The target is a bacterial acylphosphatase.

Target sequence: MVILKAKIYGKVQGVWFRKYTYDFAKCIGLVGIVKNLEDGSVLAKVSGRDDKLEQFKEFLVKGSPDSRVDKIDYSWQDSSTEYLTFEIES

Starting minibinder sequence: SAEARRLARLRRLAQRLVRQIDGDFSESFETVMRRLRRDGVVITRPAFEVIWTVVDRYSQAKRRAAGIDDSEDAYEAAQ

Predicted complex (target, then binder):
């Protein structure tokens, strides 16, 4: 499975960013995960149609209403993991 | 602009709907989204952002009025 990996930096924890991301991913039909990392960033791993992945990138730049997104690092990975849903991970 | 006016109308509609539903976040969000889609509203990214924010603000206010811990960590632990 080809996965878009996004590491999101800024004021992105404690501001409902993961819930916001979860709801959008479900709305547009993407699968994957979103989680808080120990360095204060958020990690999203997302798979789906290319046009939906482009919408997801634009979505992340805005961020949740109380967040501030300073930078996003994107990379692609091939993974043996096959996501069936989109989930928030602790 | 026409898009700004559309989003403003959507915000007012979403505000009315969340008050009528008076549910938790998930119930309110899902019900608003379902009703709008039923009525032929295309949920663009800006429309999603308006709707989500309306539901979020209402849900936060409702939780605070009920004395419930409104932190993201407490909410996620309860899921």
């Amino acid at each position: 499975m080809v996965i878009l990996k996004a590491k999101i930096y800024g004021k992105v924890q404690g501001v409902w960013f993961r819930k916001y991301t979860y709801d959008f991913a479900k709305c547009i039909g993407l699968v994957g995960i979103v989680k808080n990392l120990e360095d204060g960033s958020v990690l999203a791993k997302v798979s789906g149609r290319d046009d939906k992945l482009e919408q997801f990138k634009e979505f992340l730049v805005k961020g949740s209403p109380d967040s501030r997104v300073d930078k996003i690092d994107y990379s692609w990975q091939d993974s043996s993991t096959e996501y069936l849903t989109f989930e928030i991970e602790s | 602009s026409a898009e700004a006016r559309r989003l403003a109308r959507l915000r007012r509609l979403a505000q009315r709907l969340v008050r009528q539903i008076d549910g938790d976040f998930s119930e309110s969000f899902e019900t608003v989204m379902r009703r709008l889609r039923r009525d032929g509203v295309v949920i663009t990214r800006p429309a999603f952002e308006v709707i989500w924010t309306v539901v979020d603000r209402y849900s936060q206010a409702k939780r605070r009025a009920a004395g419930i811990d409104d932190s993201e960590d407490a909410y996620e632990a309860a899921q």

All structures and binding effects described here are computed predictions, not experimental observations.

## Mutant 1: R45I

Predicted binding to the target improves after R45I. On binder helix 3, arginine lies against target F24, E58 and F59 and forms a salt bridge with E58. Isoleucine gives up the bridge but keeps these neighbours and adds target Q55, suggesting that a branched hydrocarbon suits this partly aromatic patch. The mutant becomes the current lead.

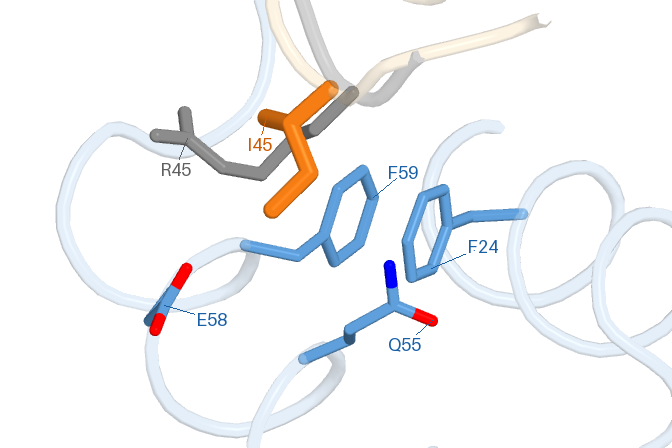
R45I beside target F24, Q55, E58 and F59, with the old side chain gray, the new one orange and target residues blue. Here and below, any dashes link polar atoms that lie close in one sampled model; the text follows the consensus of the predictions, so the two can differ.

## Mutant 2: F48T+W52I

When F48T+W52I is introduced, the modelled complex is far weaker than that of the current lead. Binder F48 ordinarily contacts target Y20, D23, F24, C27 and F59, while W52 meets target K19, Y20 and P65 and hydrogen-bonds to D23. The mutant cannot be placed reliably, plausibly because so much aromatic surface is gone, and is set aside.

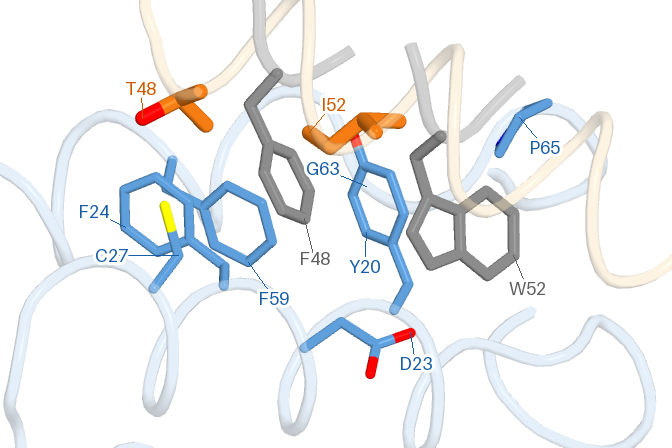
F48T+W52I laid onto the earlier design's pose, near target Y20, D23, F24 and P65.

## Mutant 3: F25Q+I45K

With F25Q+I45K, the binder is expected to grip the target more loosely than the current lead does. Glutamine only grazes target K19, against which phenylalanine rested, and lysine retains only target F59 from the isoleucine's patch. Either loss of nonpolar packing could be responsible, and neither mutation is kept.

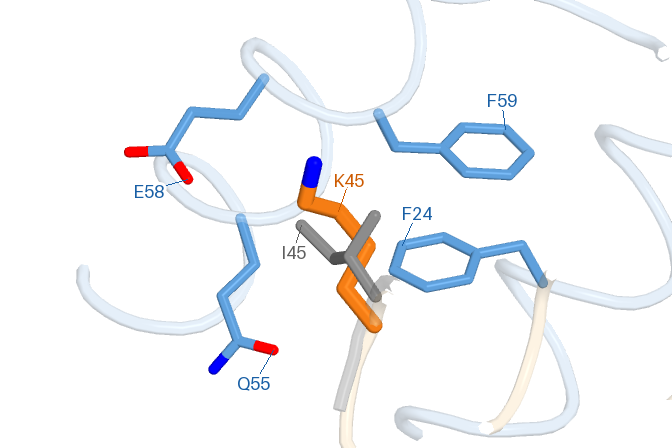
I45K beside target F24, Q55, E58 and F59.

## Mutant 4: E49W+R57F+E76D

In this model, E49W+R57F+E76D appears to leave the binder worse at binding the target. Tryptophan adds contacts with target Y20, G63 and P65, and D76 preserves the salt bridge to target R18. However, the bridges from positions 49 and 57 to target K62 and D66 disappear, which may outweigh the added packing. The current lead stands.

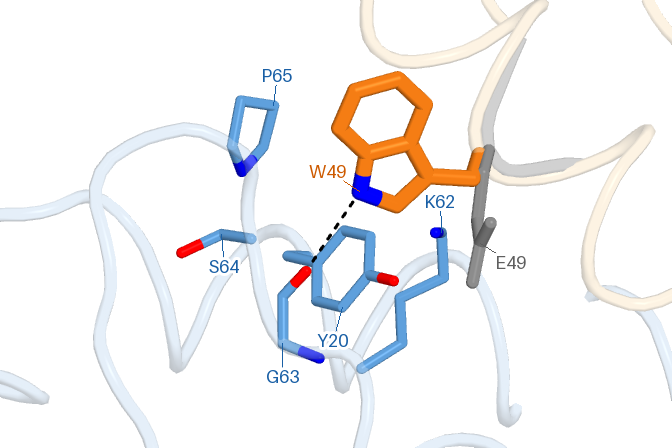
E49W among target Y20, K62, G63, S64 and P65.

## Mutant 5: R37M+D70E+E76G

The predicted affinity of R37M+D70E+E76G shows little departure from the current lead, which is retained. Methionine loses a hydrogen bond to the backbone of target C27, glycine loses the bridge to target R18, and position 70 remains at the fringe of target W16. The lost interactions seem dispensable, although new contacts from binder E72 may compensate.

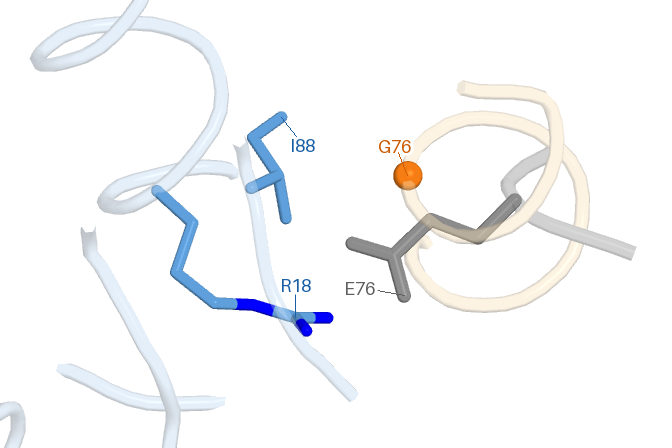
E76G near target R18 and I88.

## Mutant 6: E72L

Consider next E72L, which leaves predicted binding essentially unchanged. On binder helix 4, glutamate hydrogen-bonds to the backbone of the target loop at G14, V15 and W16 and pairs with R18. Leucine keeps only the packing against W16. Those polar bonds may barely repay the cost of removing water from a carboxylate. The current lead keeps E72.

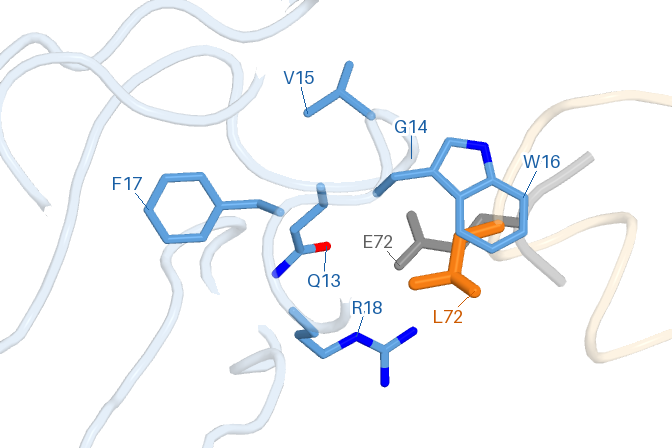
E72L beside the target segment from Q13 to R18.

## Mutant 7: R57P

Computed binding falls sharply after R57P, and the mutation is discarded. The salt bridge to target D66 vanishes, and binder W52 loses contact with target K19. Proline lacks the backbone hydrogen needed for helical bonding, so the size of the decline probably reflects disturbance of helix 3 as well as the missing charge.

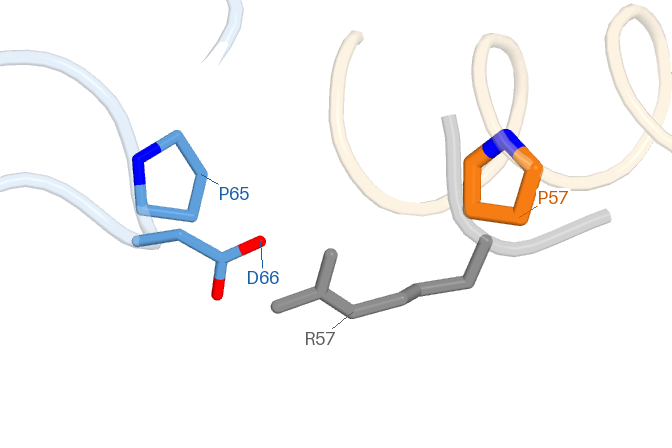
R57P near target P65 and D66.

## Mutant 8: E72K

When E72K is introduced, the predicted complex is about as tight as before. Lysine makes no lasting contact in place of the glutamate's bonds to the target loop and R18, and the binder shifts its pose. Tolerance of even a charge reversal suggests that this position contributes little net binding in the current lead, which remains unaltered.

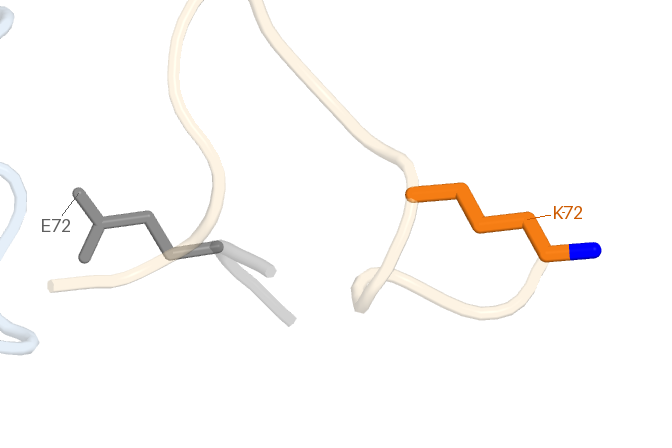
E72K with the old binder laid onto the new pose and no target residue close enough to draw.

## Mutant 9: I45L+Y75T+E76I

Once I45L+Y75T+E76I is made, the binder is expected to hold the target less tightly than the current lead does. Leucine loses target Q55, threonine keeps target W16 but loses K19, and position 76 exchanges its bridge to target R18 for contact with I88. Binder F48 also parts from target F59. The cost may be shared among these changes, and none is adopted.

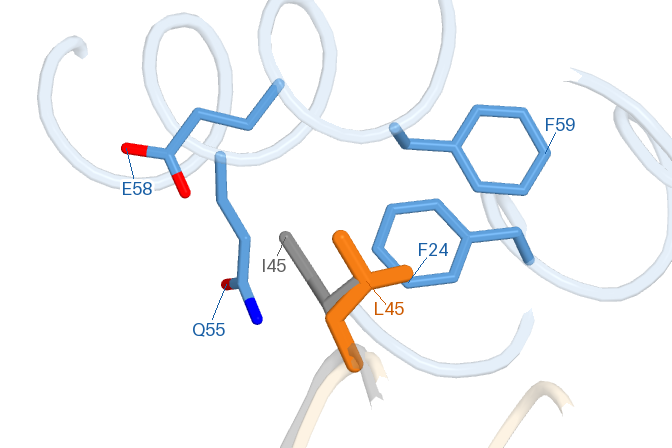
I45L against target F24, Q55, E58 and F59.

## Mutant 10: D56H+E72W

In this model, D56H+E72W appears to make the binder better at binding the target. Histidine removes a negative charge close to target D66 and rests against target W16. Tryptophan trades the glutamate's polar bonds for packing with target W16, K19 and I88, while binder F25, W52 and R63 also gather around W16. Relief of repulsion and fuller burial of that ring are both plausible causes. This mutant becomes the current lead.

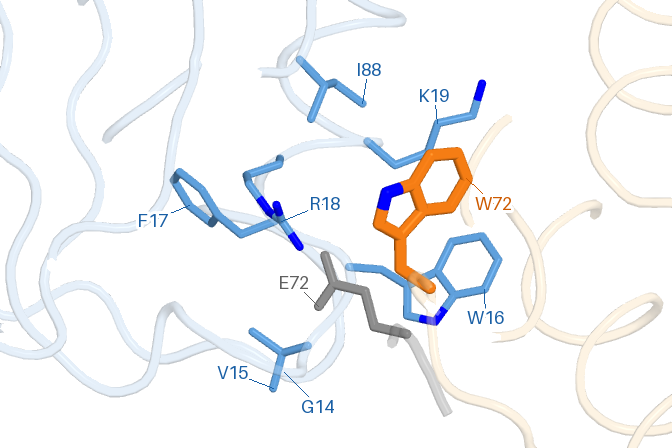
E72W beside the target segment from G14 to K19, together with I88.

## Mutant 11: F25V+F29L+R57M

The predicted affinity of F25V+F29L+R57M marks a decline from the current lead. L29 still meets target D23, but valine loses the phenylalanine's contacts with target W16 and K19, and methionine cannot form the salt bridge to target D66. The pose also shifts. Positions 25 and 57 are the likelier causes, and the mutant is dropped.

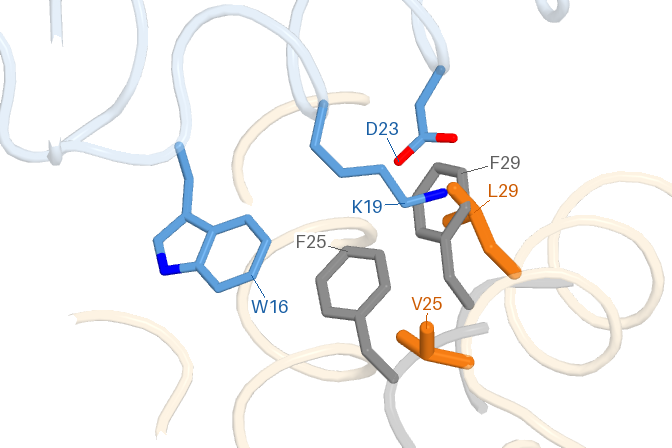
F25V+F29L near target W16, K19 and D23.

## Mutant 12: E49H+D70T+W72E

Turning to E49H+D70T+W72E, the combination helps predicted binding. Histidine replaces a salt bridge to target K62 with packing against K62 and P65 and a hydrogen bond to target Y20. Threonine gives up a backbone hydrogen bond to target W16, while the restored E72 regains its bonds to the target loop and R18. Earlier indifference at position 72 hints that H49 matters, but no mutant isolates it. All three mutations enter the current lead.

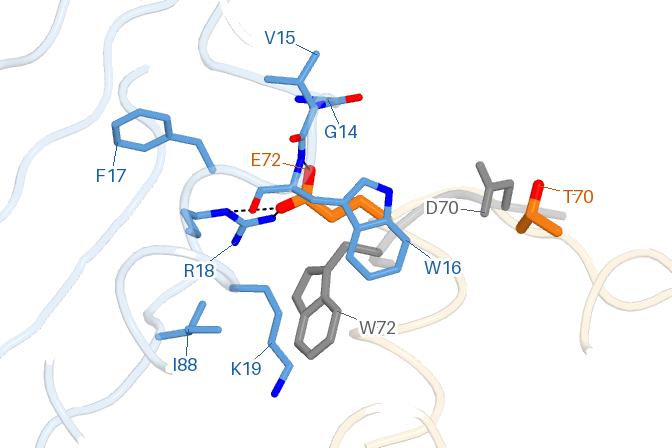
W72E+D70T beside the target segment from G14 to K19, together with I88.

## Mutant 13: S26W+F48M+E72D

Predicted binding is greatly reduced after S26W+F48M+E72D. Tryptophan exchanges a hydrogen bond to target K19 for contact with target Y22 and D23, and aspartate preserves most of the glutamate's interactions. Methionine loses target Y20 and D23, which makes removal of the ring at binder position 48 a likely cause. The current lead is retained.

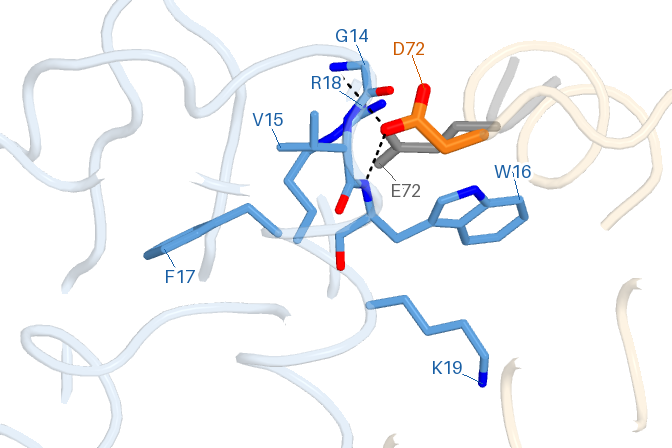
E72D beside the target segment from G14 to K19.

## Mutant 14: S26D+T70V+E76L

When S26D+T70V+E76L is introduced, the modelled complex is scarcely different in strength. Aspartate forms a salt bridge with target K19 but approaches the like charge of target D23, so the effects may cancel. Valine, like threonine, only brushes target W16, and leucine settles against target I88 without evident benefit. The mutations are not carried forward.

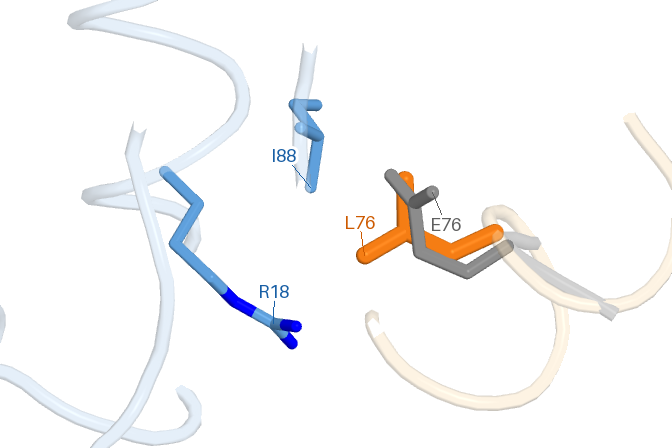
E76L near target R18 and I88.

## Mutant 15: W52F+H56V+E72W

Once W52F+H56V+E72W is made, the predicted grip is far looser than that of the current lead. Phenylalanine cannot donate the indole's hydrogen bond to target D23 and loses that residue altogether. V56 and W72 both touch target W16, although the glutamate's polar bonds are gone. Since W72 featured in an earlier lead, suspicion falls mainly on positions 52 and 56. The mutant is rejected.

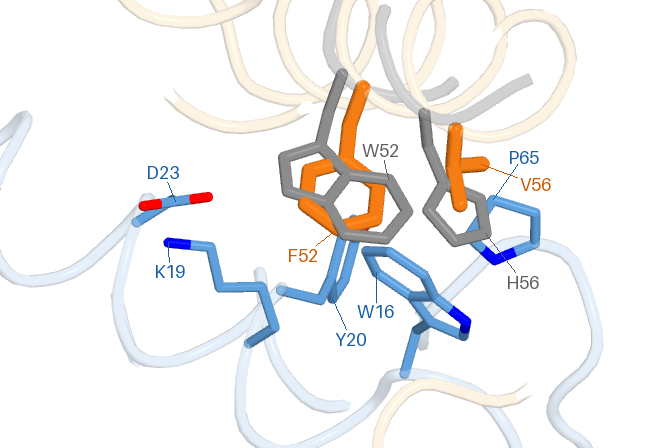
W52F+H56V among target W16, K19, Y20, D23 and P65.

## Mutant 16: F48M+H49Q

In this model, F48M+H49Q appears to leave the binder much worse at binding the target. Glutamine preserves the hydrogen bond to target Y20, though not the contact with P65. Methionine retains target F24 and F59 but loses Y20, D23 and C27, again suggesting that a flexible chain cannot replace the broad phenyl ring. Neither mutation is kept.

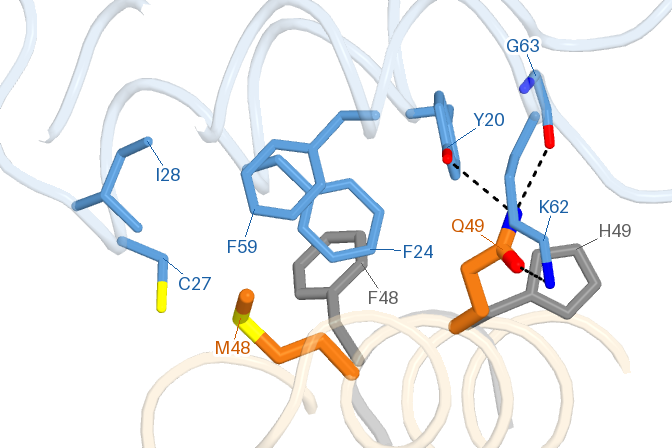
F48M+H49Q among target Y20, F24, C27, F59 and K62.

## Mutant 17: S26N+H56T

The computed affinity of S26N+H56T falls below that of the current lead, which stays in place. Asparagine maintains the serine's hydrogen bond to target K19, whereas threonine loses the histidine's contact with target W16. Binder F25, W52 and Q60 also disengage from W16, so H56 may help organize the packing around it.

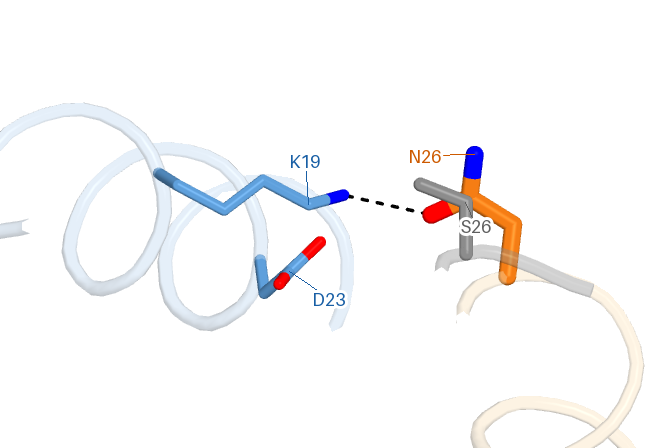
S26N near target K19 and D23.

## Mutant 18: I43V

As for I43V, it makes no appreciable difference to predicted binding. This binder loop residue only skims target C27, and the shorter valine has no persistent contact, so there is probably little to lose. The current lead keeps I43.

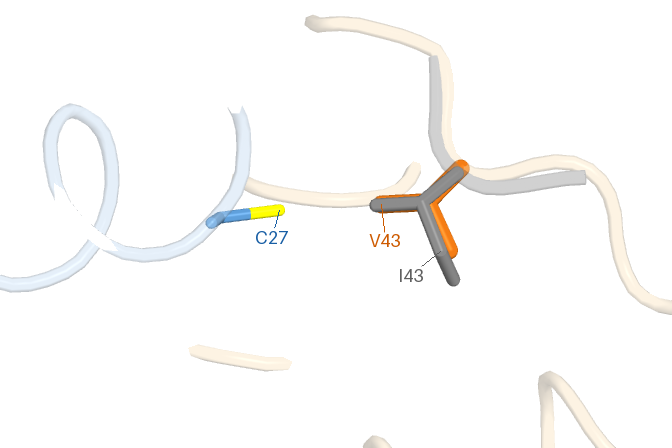
I43V near target C27.

## The best design and the target's preferences

The best design overall is mutant 12, which carries R45I+E49H+D56H+D70T relative to the starting sequence and is predicted to bind far better than it.

Final sequence: SAEARRLARLRRLAQRLVRQIDGDFSESFETVMRRLRRDGVVITIPAFHVIWTVVHRYSQAKRRAAGIDTSEDAYEAAQ

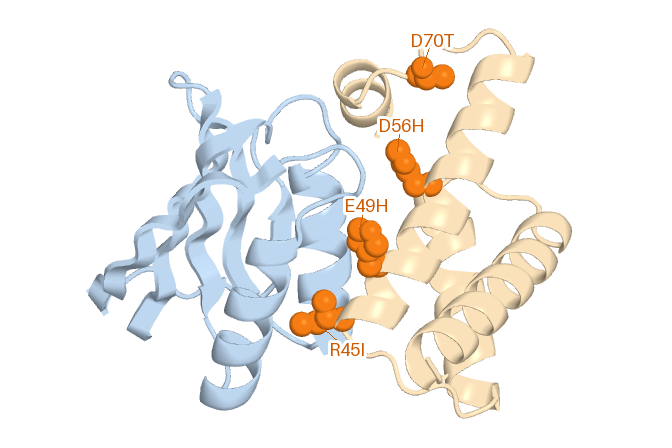
The final complex, with the target pale blue, the binder pale orange and side chains that differ from the start as orange spheres.

The predictions favor an interface centred on aromatic residues of binder helix 3. F48 spans the target surface formed by Y20, D23, F24, C27 and F59, and W52 combines broad packing with a hydrogen bond to target D23. Every mutant replacing either fares far worse, although each also carries other mutations.

Around this core, the favored binder has isoleucine at 45 against target F24 and F59, histidine at 49 to bond with target Y20, and histidine at 56 against target W16. Arginine at 57 complements target D66, and phenylalanine at 25 covers target W16 and K19. Among these positions, only 45 and 57 are tested by single mutations. Binder positions 43, 70, 72 and 76 appear more permissive, despite the extensive hydrogen bonding of E72.

The predictions argue against positive charge at 45, proline within helix 3, smaller replacements for the aromatic residues at 25, 48 and 52, and probably negative charge beside target D66.